Scientist: The target is a DtxR family iron-dependent repressor from Eubacteriales: MDNNTITPSLENYLKTIYLLHKADSSVRLIDIAERMSVSKPSANRAVAELSEKGFVEHEKFGPIRLTDQGIATAQKLLAKFDTIKRFLMNVLKLSEALAVSEACVLEHTIQDVTLNQMAALI

The starting design is a 92-residue minibinder: SESFSERMERLIREISRLVQEGRLREAMRLAKRLERELDEDYERQLEEIGDGEESEKARRELEEQYESRKYRIKRLQDLIILRMIRQKEEQQ

Where do they meet?

Colleague: The binder's helix 3 runs across a mostly helical site including target Ser9, Asn12, Met36 and Cys104, while helix 1 lies by target Ala97 and Leu98. Every structure and shift in binding here is computed, not measured.

Scientist: Binder Ser16 hydrogen-bonds to target Ser95 and rests on Leu98. Does S16A reduce the hold on the target?

Colleague: No, the predicted hold becomes much firmer, making this the working design. Ala16 packs against target Ala97 and Leu98, a nonpolar patch that probably prefers a methyl to a hydroxyl.

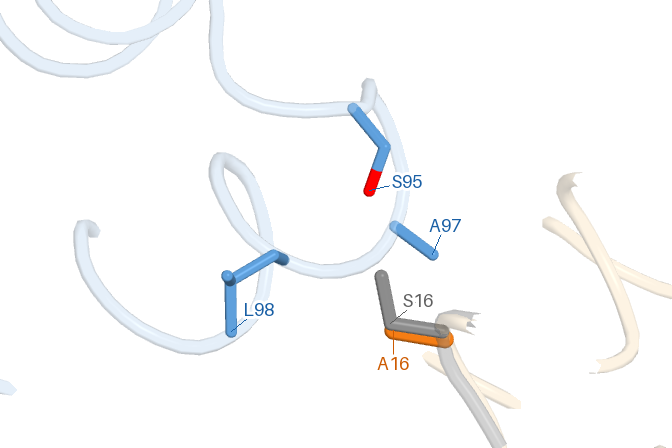
S16A beside target Ser95, Ala97 and Leu98, with the old side chain gray, the new orange and target residues blue. Throughout, dashed lines are the polar contacts of just the one model drawn; only those that persist from model to model count as bonds in the text.

Scientist: Binder Glu35 grazes target Ser37, Glu64 meets Thr7 and Ser9, and Arg72 bonds to Ser101 and Glu102. Tell me what E35Q, E64D and R72A do to affinity.

Colleague: They lower predicted affinity sharply, leaving no reliable pose. Losing the arginine's hydrogen bonds and salt bridge is a plausible cause, though it isn't isolated.

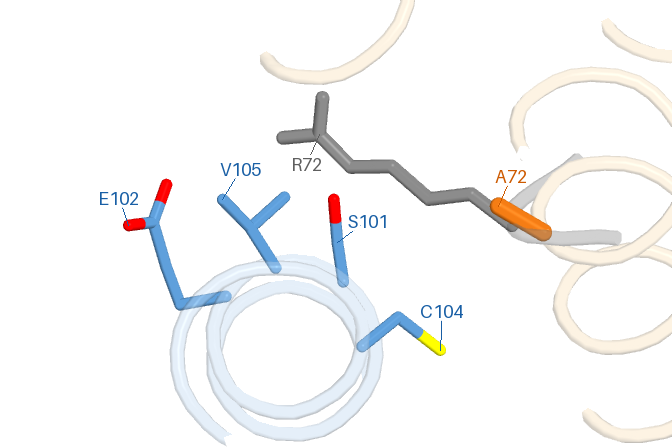
R72A, overlaid on the earlier pose, near target Ser101, Glu102, Cys104 and Val105.

Scientist: Binder Glu67 hydrogen-bonds to target Ser9 and Tyr13, and Arg83 forms a salt bridge with Glu96. Would E67D with R83N tighten or loosen the grip?

Colleague: Loosen it greatly, as modelled. The shorter Asp67 hardly reaches its partners, and neutral Asn83 loses the bridge. Either could contribute.

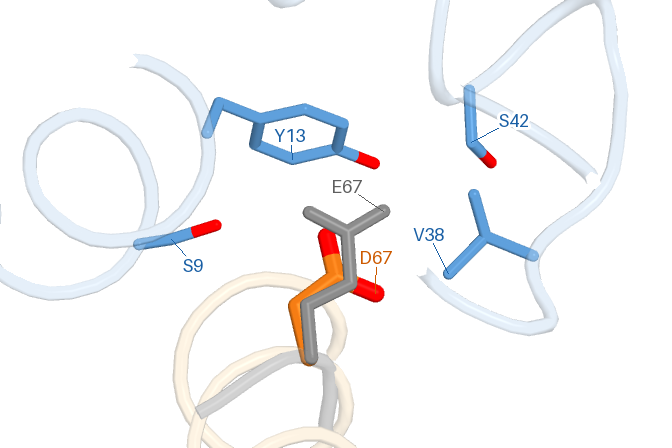
E67D near target Ser9, Tyr13 and Val38.

Scientist: Binder Glu63 bonds to target Ser42 and Arg45, Ser68 to Ser9's backbone, and Tyr71 lies on Asn12, Met36 and Cys104. Your verdict on E63N, S68G and Y71V: tighter, looser or the same?

Colleague: Far looser in prediction, with no dependable pose. The mutant sheds a charge and an aromatic ring and gains a helix-weakening glycine, so the cause may be shared.

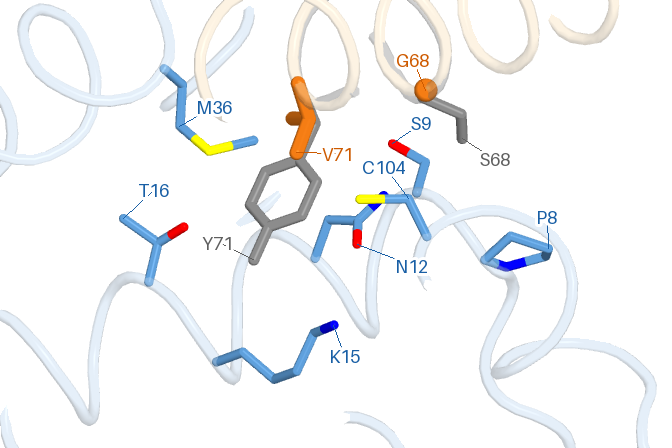
Y71V and S68G near target Ser9, Asn12, Met36 and Cys104.

Scientist: Back to binder Glu67 and its bonds to target Ser9 and Tyr13. Does E67L reduce the hold?

Colleague: No, the predicted hold is about the same, and the working design stays. Leu67 packs on target Ser9, and binder Glu64 gains hydrogen bonds there, perhaps compensating.

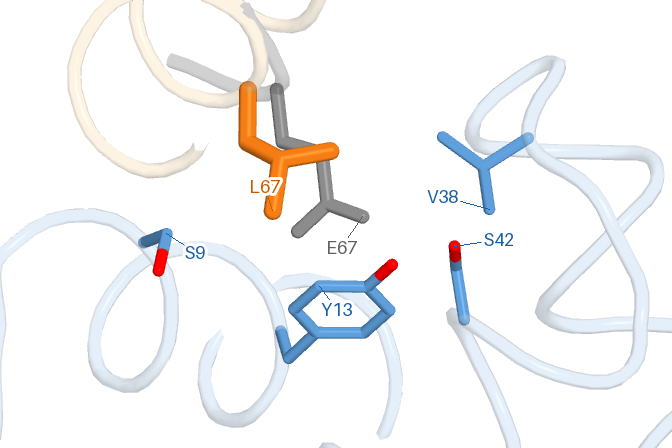
E67L near target Ser9, Tyr13 and Val38.

Scientist: Binder Val19 sits on target Ala97, and Arg83 pairs with Glu96. What do V19D and R83Q do to affinity?

Colleague: Predicted affinity drops steeply. Asp19 puts a charge against nonpolar Ala97, and Gln83 only brushes Glu96. Both look costly.

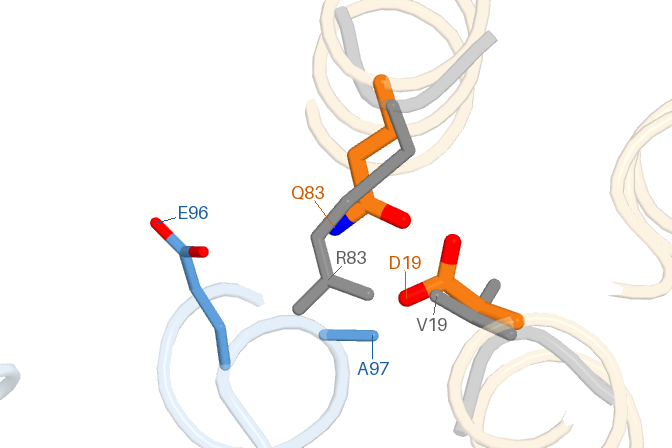
V19D and R83Q beside target Glu96 and Ala97.

Scientist: Binder Ile12 only skims target Ser101. Would I12G tighten or loosen the grip?

Colleague: Loosen it severely, with no trustworthy pose predicted. So faint a contact can't explain that. Isoleucine may support the binder's own fold, which glycine would destabilize.

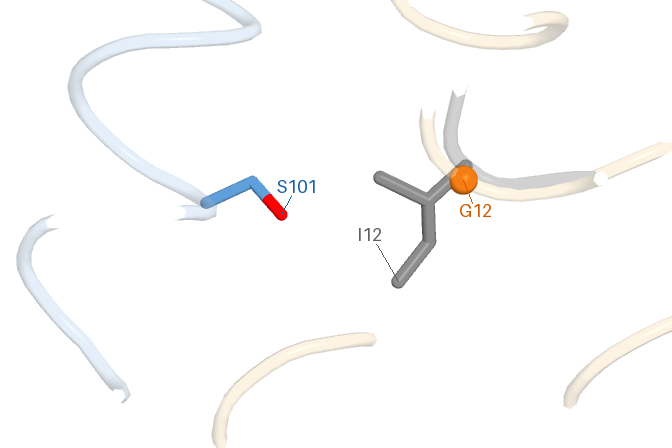
I12G near target Ser101.

Scientist: Binder Ser3 and Arg13 have no lasting target contact, while Arg83 pairs with target Glu96. What's the verdict on S3T, R13L and R83K?

Colleague: Tighter by prediction, and all three enter the working design. Thr3 stays clear, Lys83 keeps the salt bridge, and Leu13 packs on target Leu98. That added hydrophobic contact may explain the gain, but it isn't tested alone.

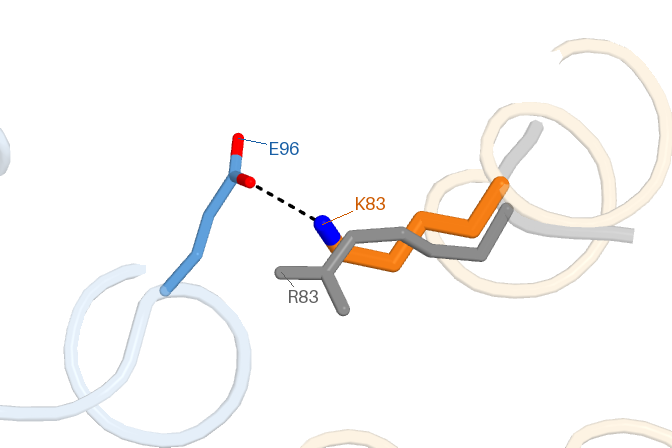
R83K beside target Glu96.

Scientist: Binder Leu79 lies against target Glu96 and Ala97. Does L79M reduce the hold?

Colleague: Yes, the predicted hold is greatly reduced. Met79 touches the same residues, but binder Val19 loses target Ala97. Leucine's particular shape may let both side chains fit.

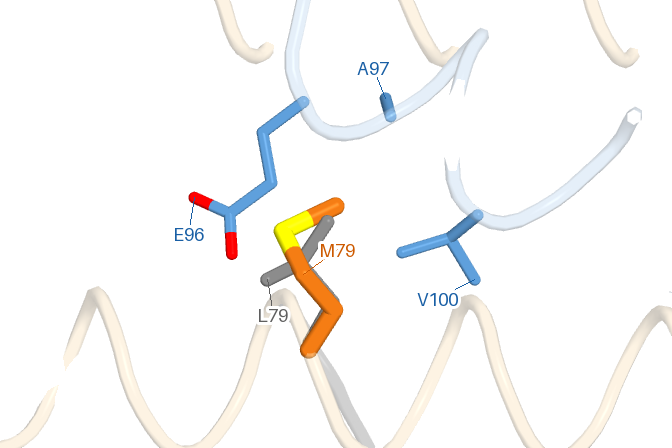
L79M near target Glu96, Ala97 and Val100.

Scientist: Binder Ile12 and Glu35 graze target Ser101 and Ser37 respectively, and Leu13 covers Leu98. Tell me what I12V, L13E and E35D do to affinity.

Colleague: They lower it substantially in the model. Val12 still skims the target, but Glu13 and Asp35 make no stable contact. Uncovering target Leu98 probably accounts for some of the loss.

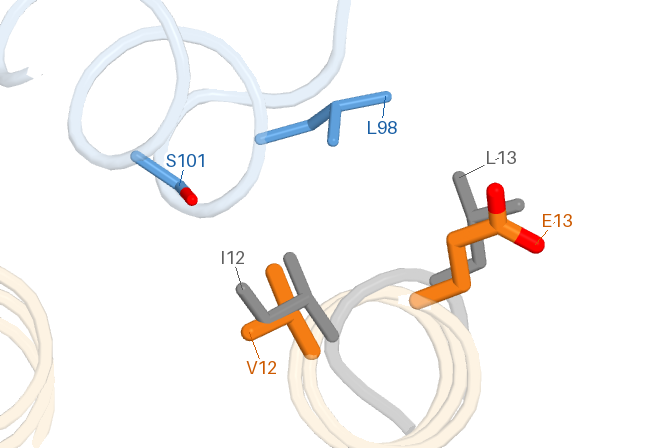
I12V and L13E near target Leu98 and Ser101.

Scientist: Binder Glu63 pairs with target Arg45, Glu64 hydrogen-bonds to Thr7 and Ser9, and Leu79 meets Glu96 and Ala97. Would E63R, E64F and L79I tighten or loosen the grip?

Colleague: Loosen it considerably, the prediction says. Arg63 faces target Arg45, likely turning attraction into repulsion, and Phe64 loses the hydrogen bonds. Ile79 additionally reaches target Val100, but its effect can't be separated.

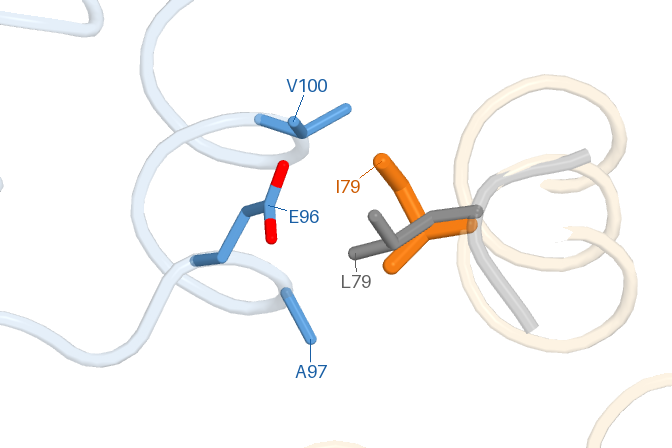
L79I near target Glu96, Ala97 and Val100.

Scientist: Binder Lys83 forms the salt bridge with target Glu96. Your verdict on K83I?

Colleague: Much looser, as computed. Ile83 finds no lasting partner. This lone change suggests the positive charge matters, consistent with the earlier asparagine and glutamine mutants.

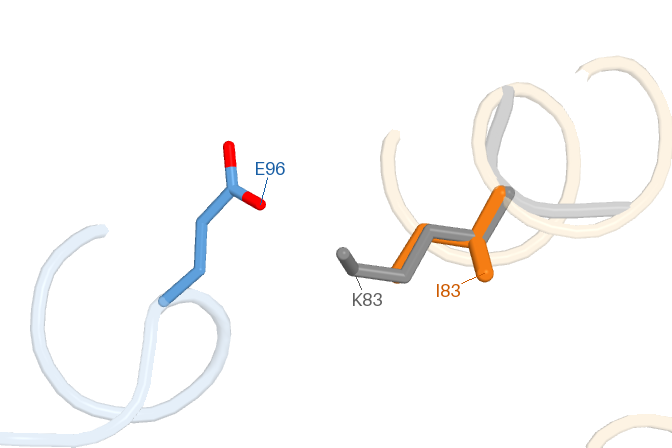
K83I beside target Glu96.

Scientist: Binder Gln20 brushes target Ser95, and Ser68 now lightly touches Pro8, Ser9 and Asn12. Do Q20E and S68V reduce the hold?

Colleague: No, the predicted hold becomes firmer, and both join the working design. Glu20 settles against target Ser95, and Val68 against Pro8 and Ser9. Fuller packing at either spot could be responsible.

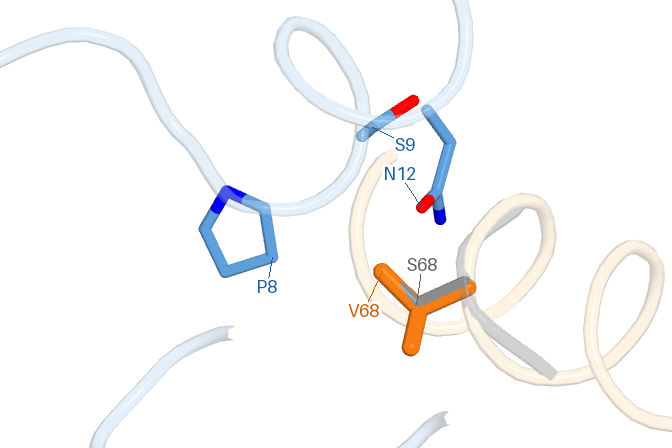
S68V near target Pro8, Ser9 and Asn12.

Scientist: Binder Glu67 bonds to target Ser9 and Tyr13, Val68 covers Pro8 and Ser9, and Arg75 leans on Cys104. What do E67L, V68T and R75M do to affinity?

Colleague: They leave predicted affinity about level, and aren't kept. Leu67 again rests on target Ser9, valine-shaped Thr68 preserves the packing, and Met75 adds target Phe81. Gains and losses may cancel.

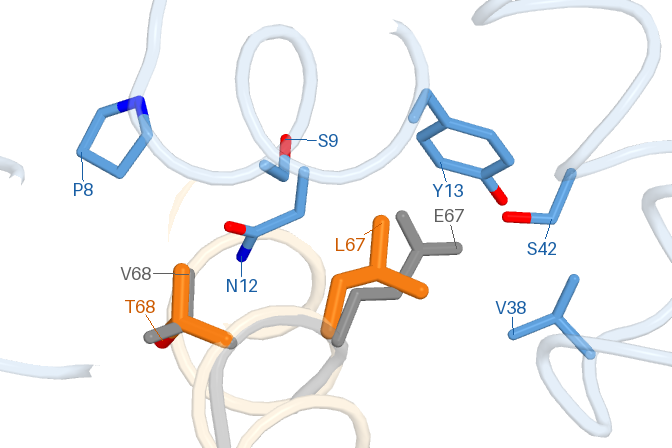
E67L and V68T near target Pro8, Ser9 and Tyr13.

Scientist: Binder Ala16 touches target Leu98, Glu63 bonds to Ser42 and Arg45, and Leu79 meets Glu96 and Ala97. Would A16Y, E63Q and L79R tighten or loosen the grip?

Colleague: Loosen it drastically, with no credible pose predicted. Tyrosine may crowd the space, glutamine can't form the salt bridge, and arginine brings charge to a packing position. Any could contribute.

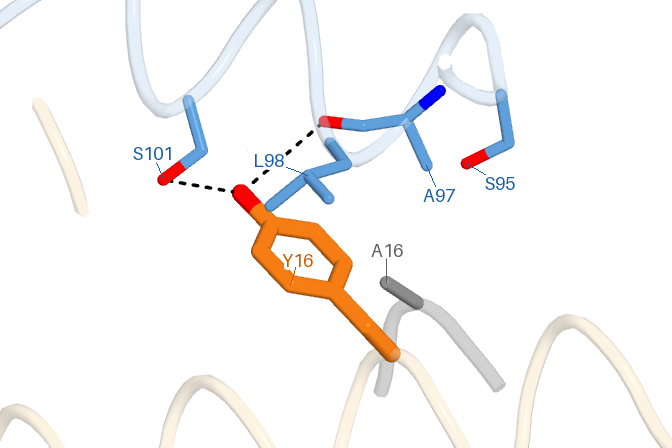
A16Y near target Ser95, Ala97 and Leu98.

Scientist: Binder Ile12 skims target Ser101, with Leu79 still on Glu96 and Ala97. What's the verdict on I12E and L79V?

Colleague: Far looser in the model. Glu12 still skims Ser101 and Val79 adds target Val100, but binder Leu13 loses target Leu98. A charge at position 12 might unsettle helix 1.

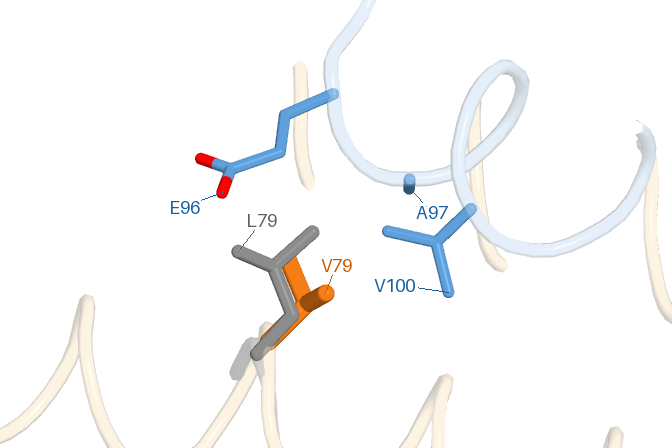
L79V near target Glu96, Ala97 and Val100.

Scientist: Binder Val19 and Leu79 share target Ala97, and Glu35 grazes Ser37. Do V19H, E35K and L79V reduce the hold?

Colleague: Yes, the predicted hold is reduced. His19 and Val79 keep Ala97, while Lys35 makes no lasting contact. Binder Glu63 and Glu67 lose their hydrogen bonds, perhaps because helix 3 shifts.

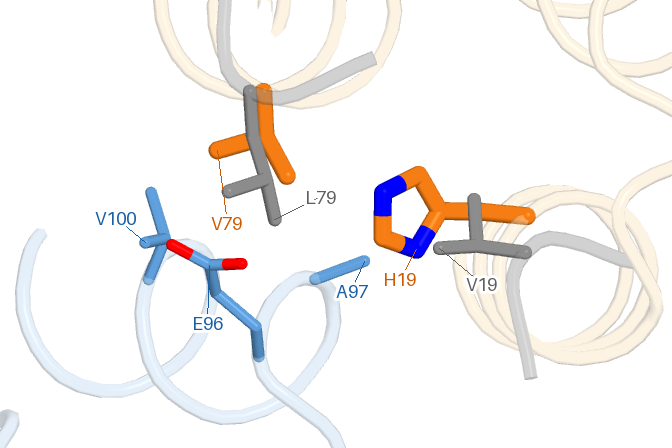
L79V and V19H near target Glu96, Ala97 and Val100.

Scientist: Binder Lys70 rests on target Ser37, Tyr71 spans Asn12, Met36 and Cys104 and bonds to Lys15, and Arg72 grips Ser101 and Glu102. Tell me what K70L, Y71T and R72D do to affinity.

Colleague: They lower predicted affinity heavily, and the pose becomes uncertain. Threonine probably can't replace the ring, and aspartate would repel target Glu102.

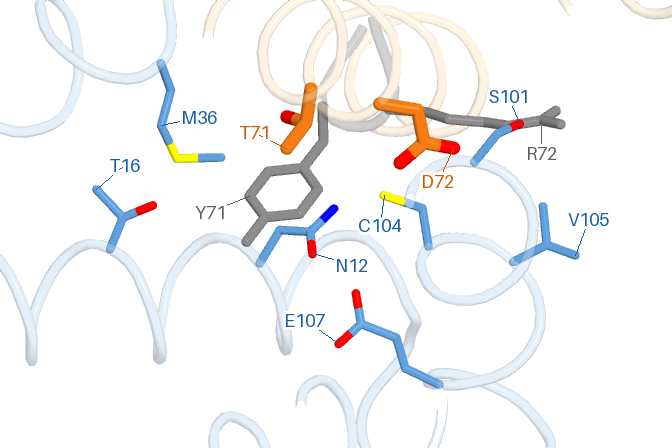
Y71T and R72D near target Asn12, Met36, Ser101 and Cys104.

Scientist: Which design comes out best?

Colleague: The one carrying S3T, R13L, S16A, Q20E, S68V and R83K, with a confidently modelled interface and predicted binding far better than the start: SETFSERMERLILEIARLVEEGRLREAMRLAKRLERELDEDYERQLEEIGDGEESEKARRELEEQYEVRKYRIKRLQDLIILKMIRQKEEQQ

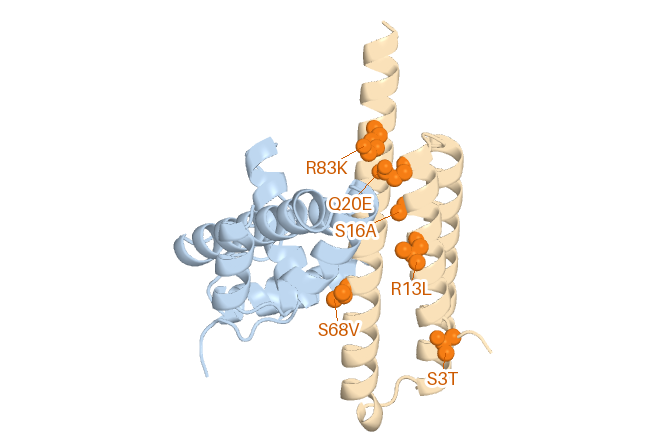
The final complex, with the target pale blue, the binder pale orange and side chains differing from the start as orange spheres.

Scientist: So what does this target want from a binder?

Colleague: The predictions favor nonpolar cover for target Ala97 and Leu98: small Ala16, supported by Leu13, Val19 and Leu79 on the binder. They also favor a positive residue at binder position 83, facing target Glu96. Single changes support positions 16, 79 and 83, along with Ile12, whose role may be structural.

Combined changes suggest keeping binder Glu63 opposite target Arg45, Glu64 bonding to Thr7 and Ser9, aromatic Tyr71 over Met36, and Arg72 at Ser101 and Glu102. Valine or threonine appears to suit binder position 68, against target Pro8, and position 67 tolerates leucine. The models argue against glycine at 12, substitutes for Leu79, charges on the nonpolar patch, and removing or reversing the salt bridges.